Substitutions in a minibinder against Meloidogyne heat shock factor binding protein 1

The target is heat shock factor binding protein 1 from Meloidogyne.

Target sequence: MVDPNSKETLADTEKDSQDVIASPDSKELENITKMIENVLKETQERFQTASDQIIQRIDAMSSRVDELEKTVLELIEETGTSRENAND

Starting binder sequence: SPSGMTLKEERDDLLQSIDDFHKAFRENKALSAELKAALREYAAGGSKAVKAEVAKLIKKINDSNAFIASLL

Predicted complex (target, then binder):
């Protein structure tokens, strides 16, 4: 008992306009899509810039800590050895 | 008088910036996914309610972008 499915389904498919056309007009959809693309592109750029700057700050901080550690160790060694008998 | 931060102040500020960046990144990733899904729904014949949701998500992302810029 098979009904020819083509006889009833034709009435519901795309009468005068596509479903895309029925709700948003195509120019409005294009404008909103471009606006969204621009916003998401700006987001990617801002996160990349912020990430790069944070990484640069981490590297600079690491270098400052290394330099401080080296300076302290050198000062301890040199001050201790230099002053052991420099009392005159 | 120098305008620079001490090393400790720079560390604390950097840690705060990293925490803020991570929170913003997570939130923005979720908002971007919601926005893309909302756009698909709108394109598939969405309602005025879906269009309003798209506008709200765009505003939230713009606010997030401004916050990210302030972290720099």
């Amino acid at each position: 008992m098979v009904d020819p499915n083509s006889k009833e389904t034709l009435a519901d498919t795309e009468k005068d306009s596509q479903d895309v056309i029925a709700s948003p007009d195509s120019k409005e959809l294009e404008n909103i899509t471009k606006m969204i693309e621009n916003v998401l592109k700006e987001t990617q750029e801002r996160f990349q810039t912020a990430s790069d700057q944070i990484i640069q700050r981490i590297d600079a901080m690491s270098s400052r800590v290394d330099e401080l550690e080296k300076t302290v160790l050198e000062l301890i060694e040199e001050t201790g050895t230099s002053r052991e008998n420099a009392n005159d | 008088s120098p305008s620079g931060m001490t090393l400790k102040e720079e560390r604390d500020d950097l840690l705060q910036s990293i925490d803020d960046f991570h929170k913003a990144f997570r939130e923005n990733k979720a908002l971007s996914a919601e926005l893309k899904a909302a756009l698909r729904e709108y394109a598939a014949g969405g309602s005025k309610a879906v269009k309003a949701e798209v506008a709200k998500l765009i505003k939230k992302i713009n606010d997030s972008n401004a916050f990210i810029a302030s972290l720099l």

All structures and effects on binding described here are computed predictions, not measurements.

Trial 1. The substitution S17->N, in the binder's first helix, leaves computed binding about the same. Serine hydrogen-bonds to target R57, whereas asparagine only grazes target I54 and R57. Losing the bond has no clear cost, which suggests that the interface does not depend on it. The starting design is kept.

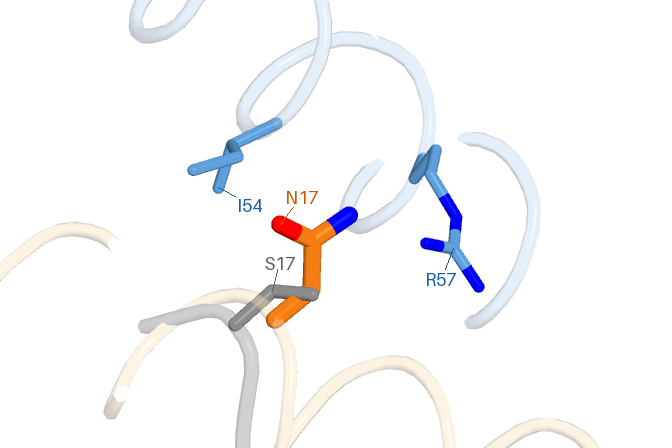
S17->N near target I54 and R57, with the old side chain in gray, the new one in orange and target residues in blue. Dashes in these pictures mark polar contacts in a single prediction; the discussion ignores those that don't recur across predictions.

Trial 2. I58->F, in the binder's second helix, is predicted to weaken binding greatly. The isoleucine rests against target M35 and I36, a hydrophobic patch suited to an aliphatic side chain. Phenylalanine is also hydrophobic, but its larger, rigid ring may not fit there. The variant cannot be placed reliably on the target, so this remains an inference. The binder keeps I58.

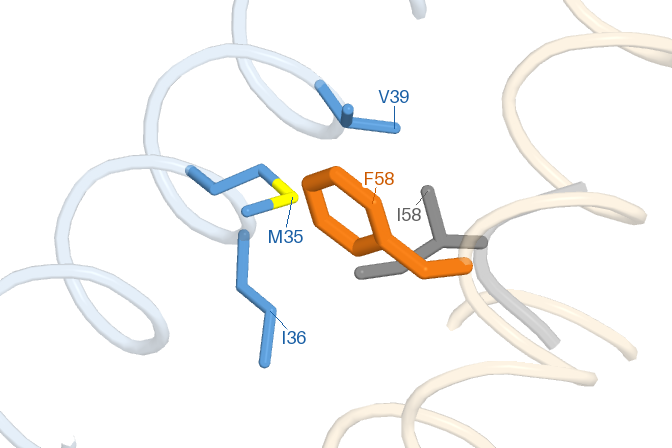
I58->F overlaid on the earlier design's pose, with target M35, I36 and V39.

Trial 3. With L7->I, predicted affinity is essentially unchanged. Leucine, near the start of the first helix, lies against target M61 and R64; isoleucine keeps R64 and exchanges M61 for target L68. The two isomers seem to offer comparable nonpolar packing at this end of the interface. The substitution is not carried forward.

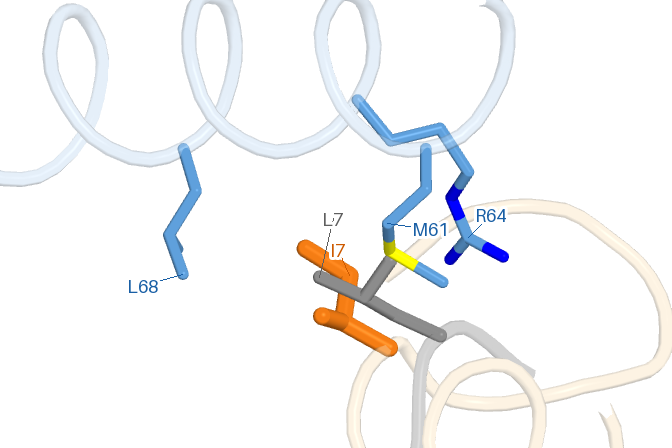
L7->I with target M61, R64 and L68, the old binder overlaid on the new pose.

Trial 4. A43->H/N65->E sends computed binding sharply down. Binder A43, in the first helix, touches target L29, while binder N65, in the second, hydrogen-bonds to target T43 and lies against T43 and R46. No dependable arrangement emerges for the variant. Histidine may crowd the space that alanine fills, and the longer, charged glutamate may fit poorly near target E42, but the two effects cannot be separated. Both substitutions are dropped.

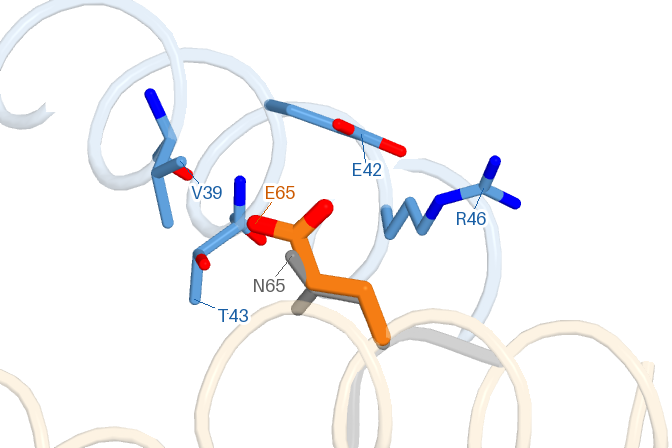
N65->E overlaid on the earlier design's pose, with target V39, E42, T43 and R46.

Trial 5. For E10->L/S32->N, both in the first helix, predicted affinity is much lower. Binder E10 forms a salt bridge with target R64, and binder S32 has only marginal contact with target L40. The variant's placement is too uncertain to show new contacts. Leucine cannot pair with the arginine's charge, which is a plausible cause, although the accompanying asparagine may also contribute. The starting design stands.

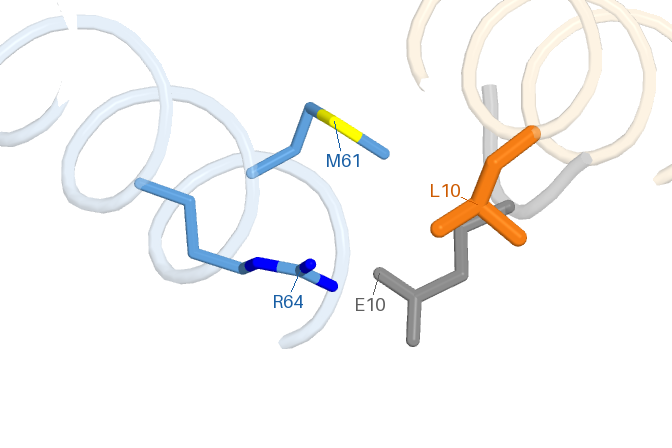
E10->L overlaid on the earlier design's pose, with target M61 and R64.

Trial 6. A69->Y/L71->Y is predicted to impair binding severely. Binder A69, late in the second helix, just brushes target R46, and binder L71, in the terminal loop, just reaches target R57. With two tyrosines here, the complex is no longer modelled with confidence. The faint original contacts do not explain so large a loss, though the added bulk may be hard to accommodate. Neither tyrosine is retained.

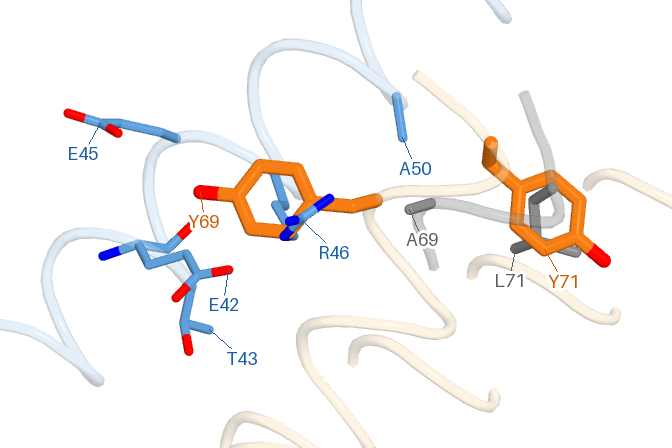
A69->Y/L71->Y overlaid on the earlier design's pose, with target E42, T43, E45, R46 and A50.

Trial 7. With A24->M/L72->F, computed binding goes up. In the first helix, M24 meets target F47 as alanine did, but offers a longer, flexible side chain to the ring. At the binder's C terminus, L72 touches target T49, A50 and Q53, whereas F72 lies against A50 and I54 and makes a backbone hydrogen bond to Q53. Elsewhere, binder N65 and A69 gain packing with target E42 and R46, respectively, while binder K51 and V54 lose target I32 and I36. Fuller coverage of hydrophobic surface may explain the gain, but this trial cannot assign it to either substitution. The variant becomes the best design so far.

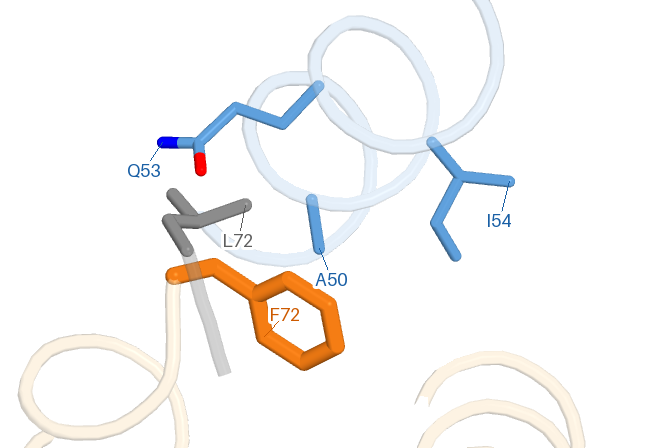
L72->F with target A50, Q53 and I54, the old binder overlaid on the new pose.

Trial 8. S17->Q/F25->K, both in the first helix, is predicted to strengthen binding. Glutamine preserves serine's hydrogen bond to target R57 and adds packing against target I54, a combination that the shorter asparagine did not achieve. K25 stays against target F47 as phenylalanine did, presumably through its methylene groups, and binder K36 picks up contact with target L40. The reach of glutamine is an attractive explanation, but lysine may share or supply the benefit. Both substitutions are carried forward.

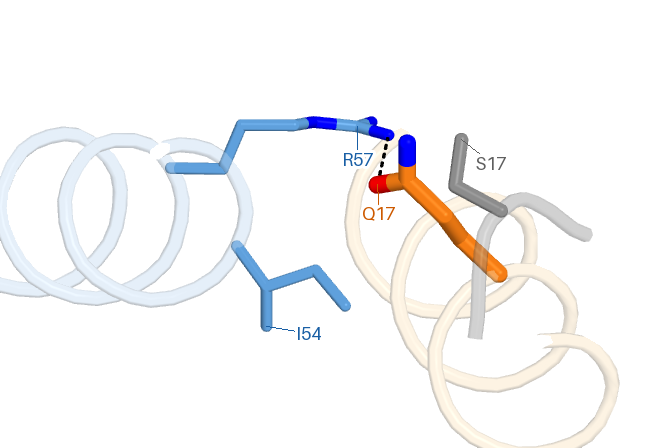
S17->Q with target I54 and R57.

Trial 9. K29->L makes no appreciable difference to predicted affinity. Neither side chain at this first-helix position has a persistent contact with the target, which is consistent with the indifference to charge or hydrophobicity. Elsewhere, binder K51 gains packing with target E28, and binder I58 loses target M35. The best design so far keeps K29.

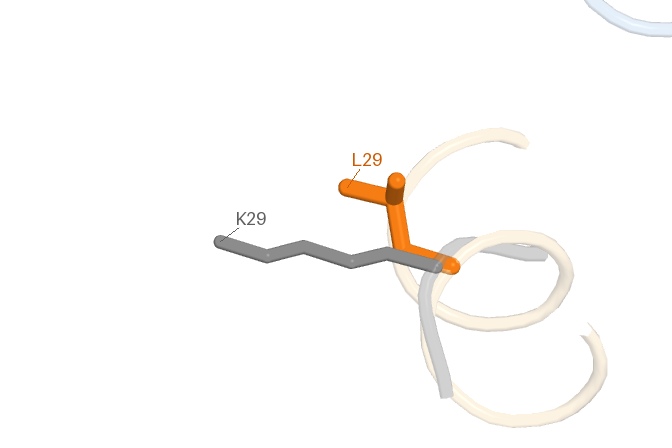
K29->L, with no target residue close enough to be drawn.

Trial 10. After M24->G/K29->L, computed binding goes down. Methionine lies against target F47, but glycine scarcely reaches it, and binder position 29 again has no lasting partner. Binder N65 also loses target E42, and binder I68 loses target R46. Because K29->L alone was neutral, the missing methionine side chain is the likelier cause. The pair is discarded.

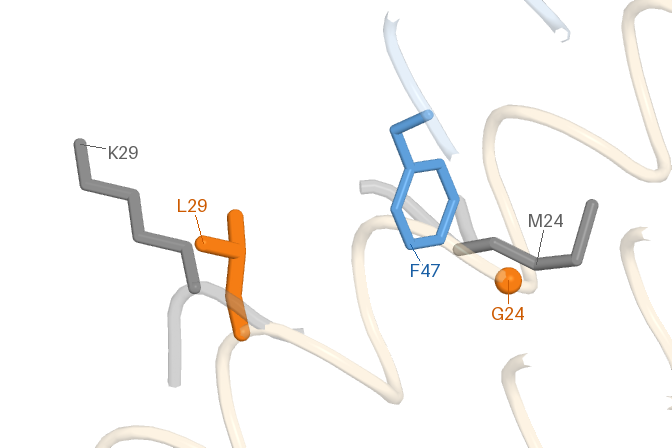
M24->G/K29->L with target F47.

Trial 11. M24->G on its own is predicted to weaken binding. Contact with target F47 again nearly vanishes at this position, and binder N65 and I68 lose the same partners as before; a new contact between binder N28 and target T43 does not compensate. Glycine is therefore sufficient for the decline. It probably leaves the aromatic ring less covered, and its low helix propensity may add to the cost. M24 stays.

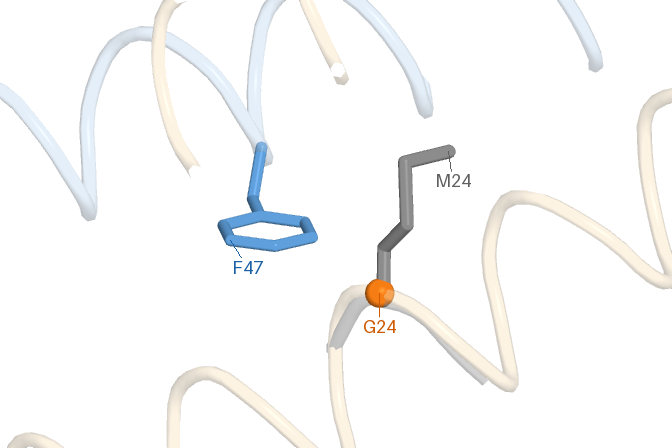
M24->G with target F47, the old binder overlaid on the new pose.

Trial 12. With L14->W/I68->L, predicted affinity is far lower. In the first helix, W14 touches target R57, I58 and M61 just as leucine does, and in the second, L68 keeps isoleucine's contacts with target R46 and F47. Only the packing of binder R11 against target M61 disappears, so the contacts do little to explain the size of the drop. Tryptophan's bulk or leucine's different branching could spoil the fit while leaving the same neighbors in reach. Neither is adopted.

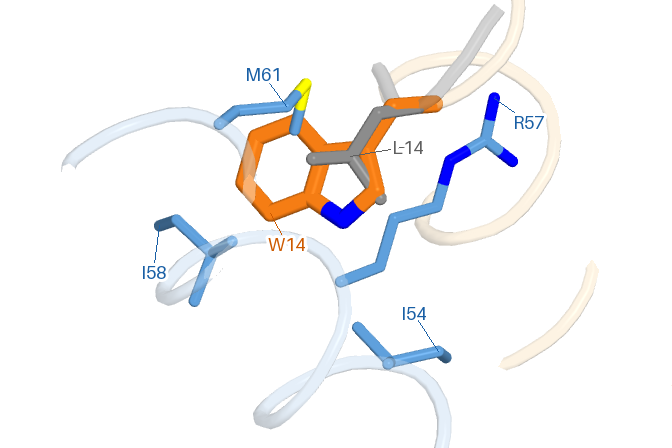
L14->W with target I54, R57, I58 and M61.

Trial 13. R11->K leaves computed binding roughly level. Both residues reach from the first helix to target M61. Each has a long aliphatic stem and a positive charge, so the contact appears not to need arginine's guanidinium group in particular. The binder retains R11.

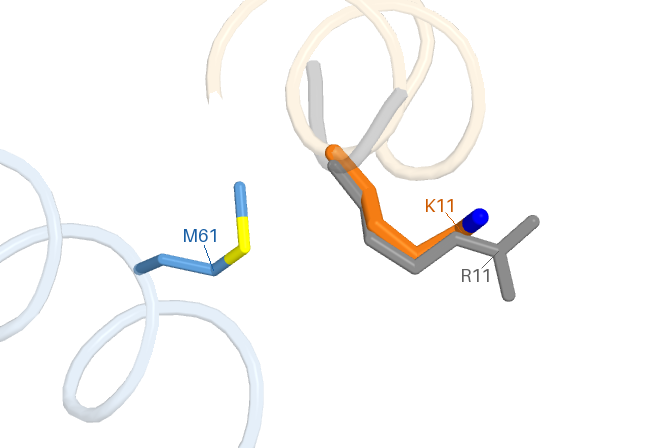
R11->K with target M61.

Trial 14. Q17->W is predicted to impair binding. Tryptophan spreads across target Q53, I54 and R57 but lacks glutamine's hydrogen bond to R57, and binder K36 loses target L40. Asparagine also gave up a hydrogen bond here without a clear penalty, so that loss alone is an incomplete explanation. A large aromatic ring may suit this partly polar patch less well than a slimmer, polar side chain. Q17 is kept.

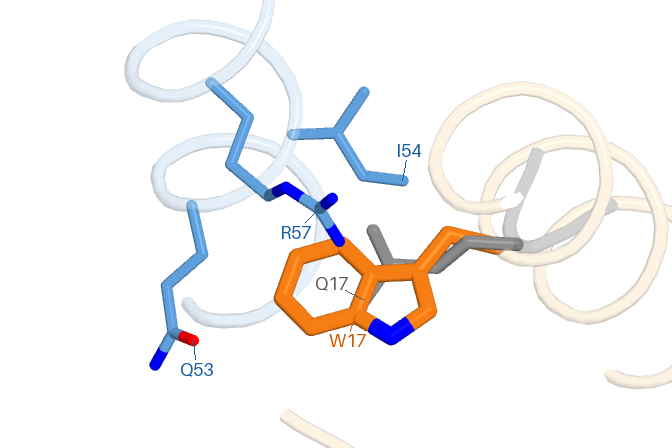
Q17->W with target Q53, I54 and R57.

Trial 15. S1->N/N65->D brings computed binding down steeply. At the binder's N terminus, both serine and asparagine only skim target R64. D65 keeps the hydrogen bond to target T43 and the packing with T43 and R46, but no longer touches target E42. Binder I58 and A69 lose target I36 and R46, respectively, and binder F72 loses its backbone hydrogen bond to target Q53, while binder V54 and I61 gain target I36 and T43. Repulsion from E42 would fit both this result and the earlier glutamate variant, though neither acid was tested alone. The best design so far is unchanged.

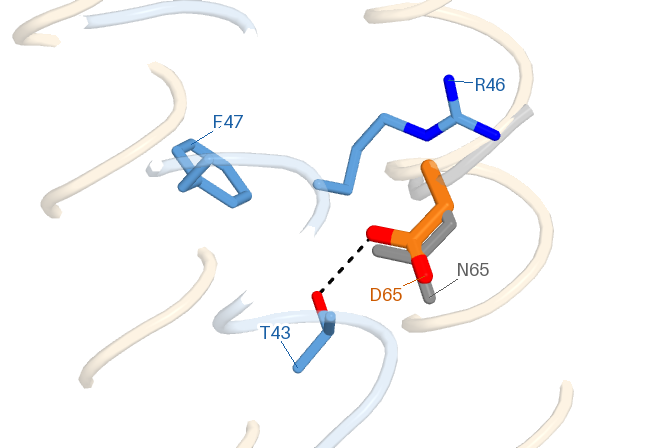
N65->D with target T43, R46 and F47, the old binder overlaid on the new pose.

Trial 16. For L31->R, in the first helix, predicted affinity is higher. Neither leucine nor arginine holds a consistent contact with the target, but the binder settles into a shifted pose. Binder Y42 gains packing with target E28 and leaves target P24, and binder E53 and L57 come against target L29 and T33, respectively. Binder K36 and L39 lose target L40 and T33. The benefit seems indirect: a charged residue in place of a hydrophobic one outside the interface may favor a different seating, although the contacts do not reveal how. R31 is carried forward.

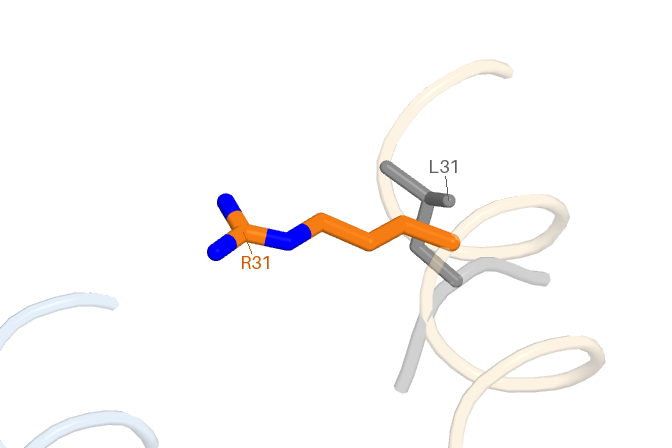
L31->R, with no target residue near enough to be shown.

Trial 17. F21->Y is predicted to weaken binding greatly. Binder F21, midway along the first helix, nestles among target F47, A50, S51 and I54. Tyrosine keeps these neighbors and adds a hydrogen bond to the backbone of F47, but the pose moves. Binder L7, Y42 and E53 lose target M61, E28 and L29, respectively, while binder K36, L39 and Y42 gain target L40, T33 and L29. Fitting a hydroxyl into this largely nonpolar site probably costs more than the new bond returns. F21 remains.

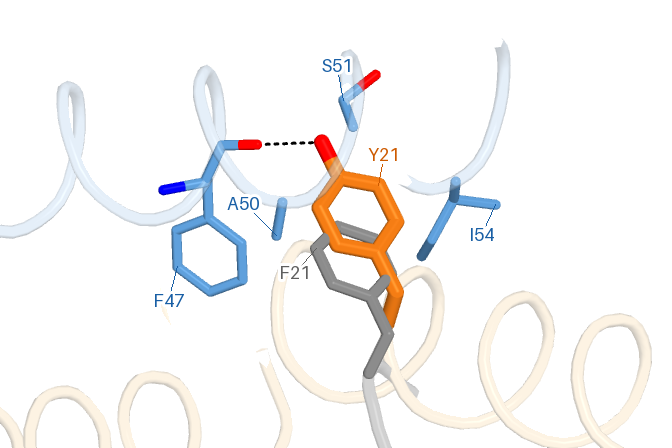
F21->Y with target F47, A50, S51 and I54.

Trial 18. With I18->V/F72->L, computed binding is about the same. In the first helix, the shorter valine nearly loses isoleucine's contact with target I54. At the C terminus, leucine keeps target I54 but gives up target I58, while neighboring binder L71 gains target S51. Smaller hydrophobic residues seem tolerable in this combination, perhaps because the new contact offsets the losses. The substitutions are not taken up.

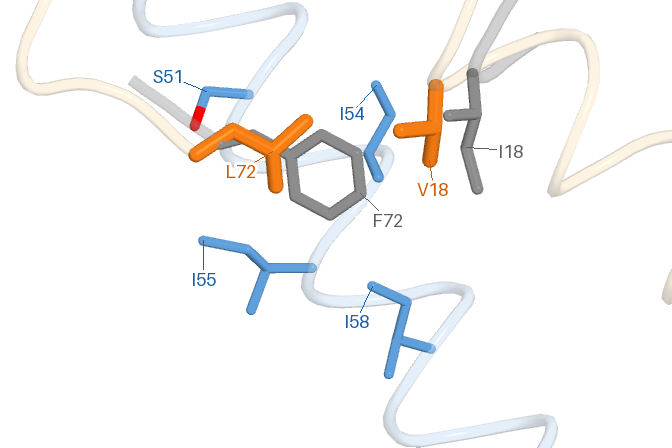
I18->V/F72->L with target S51, I54, I55 and I58.

The best design overall is that of trial 16, which carries S17->Q/A24->M/F25->K/L31->R/L72->F. Its predicted affinity is much higher than that of the starting design, and its interface is modelled with confidence.

Final binder sequence: SPSGMTLKEERDDLLQQIDDFHKMKRENKARSAELKAALREYAAGGSKAVKAEVAKLIKKINDSNAFIASLF

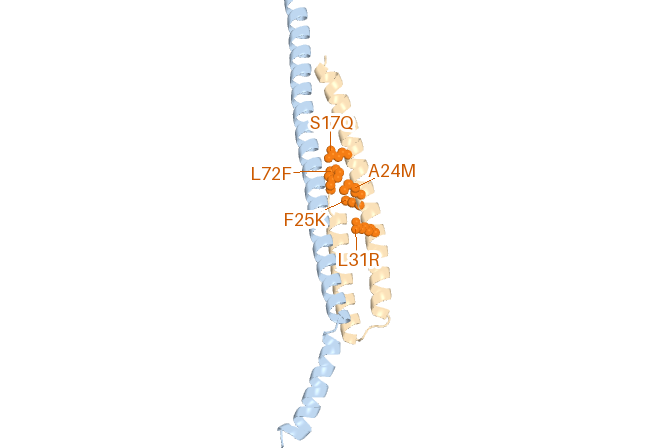
The whole final complex, with the target in pale blue, the binder in pale orange and the side chains that differ from the start as orange spheres.

The predictions favor a binder that covers the long hydrophobic face of this helical target with closely fitting side chains. At the center, target F47 is surrounded by binder F21, M24, K25, N28, I68 and L71. The clearest preferences are here: phenylalanine over tyrosine at binder position 21, and methionine over glycine at position 24. Toward one end, binder L7, L14, I18 and F72 cover target I54, I58 and M61, with some latitude in hydrophobic shape at positions 7, 18 and 72. Toward the other, binder L35, L39, Y42, V50, L57 and I61 cover target L29, I32, I36 and L40, although these binder positions were not varied.

Polar partners line this face in the final model. Target R57 forms a salt bridge with binder D13 and a hydrogen bond with binder Q17, where a slim polar residue is favored over tryptophan. Binder K60 pairs with target E37, and binder S64 hydrogen-bonds to target Q44. Away from direct contact, arginine is favored over leucine at binder position 31.

The predictions also disfavor phenylalanine at binder position 58. With less certainty, because the substitutions came in pairs, they argue against an acid at binder position 65, leucine in place of E10, and added bulk at positions 14, 43, 69 and 71; all of these, like position 58, were tested before the pose shifted. An extra hydrogen bond or a larger ring is not enough in itself to improve predicted binding to this target.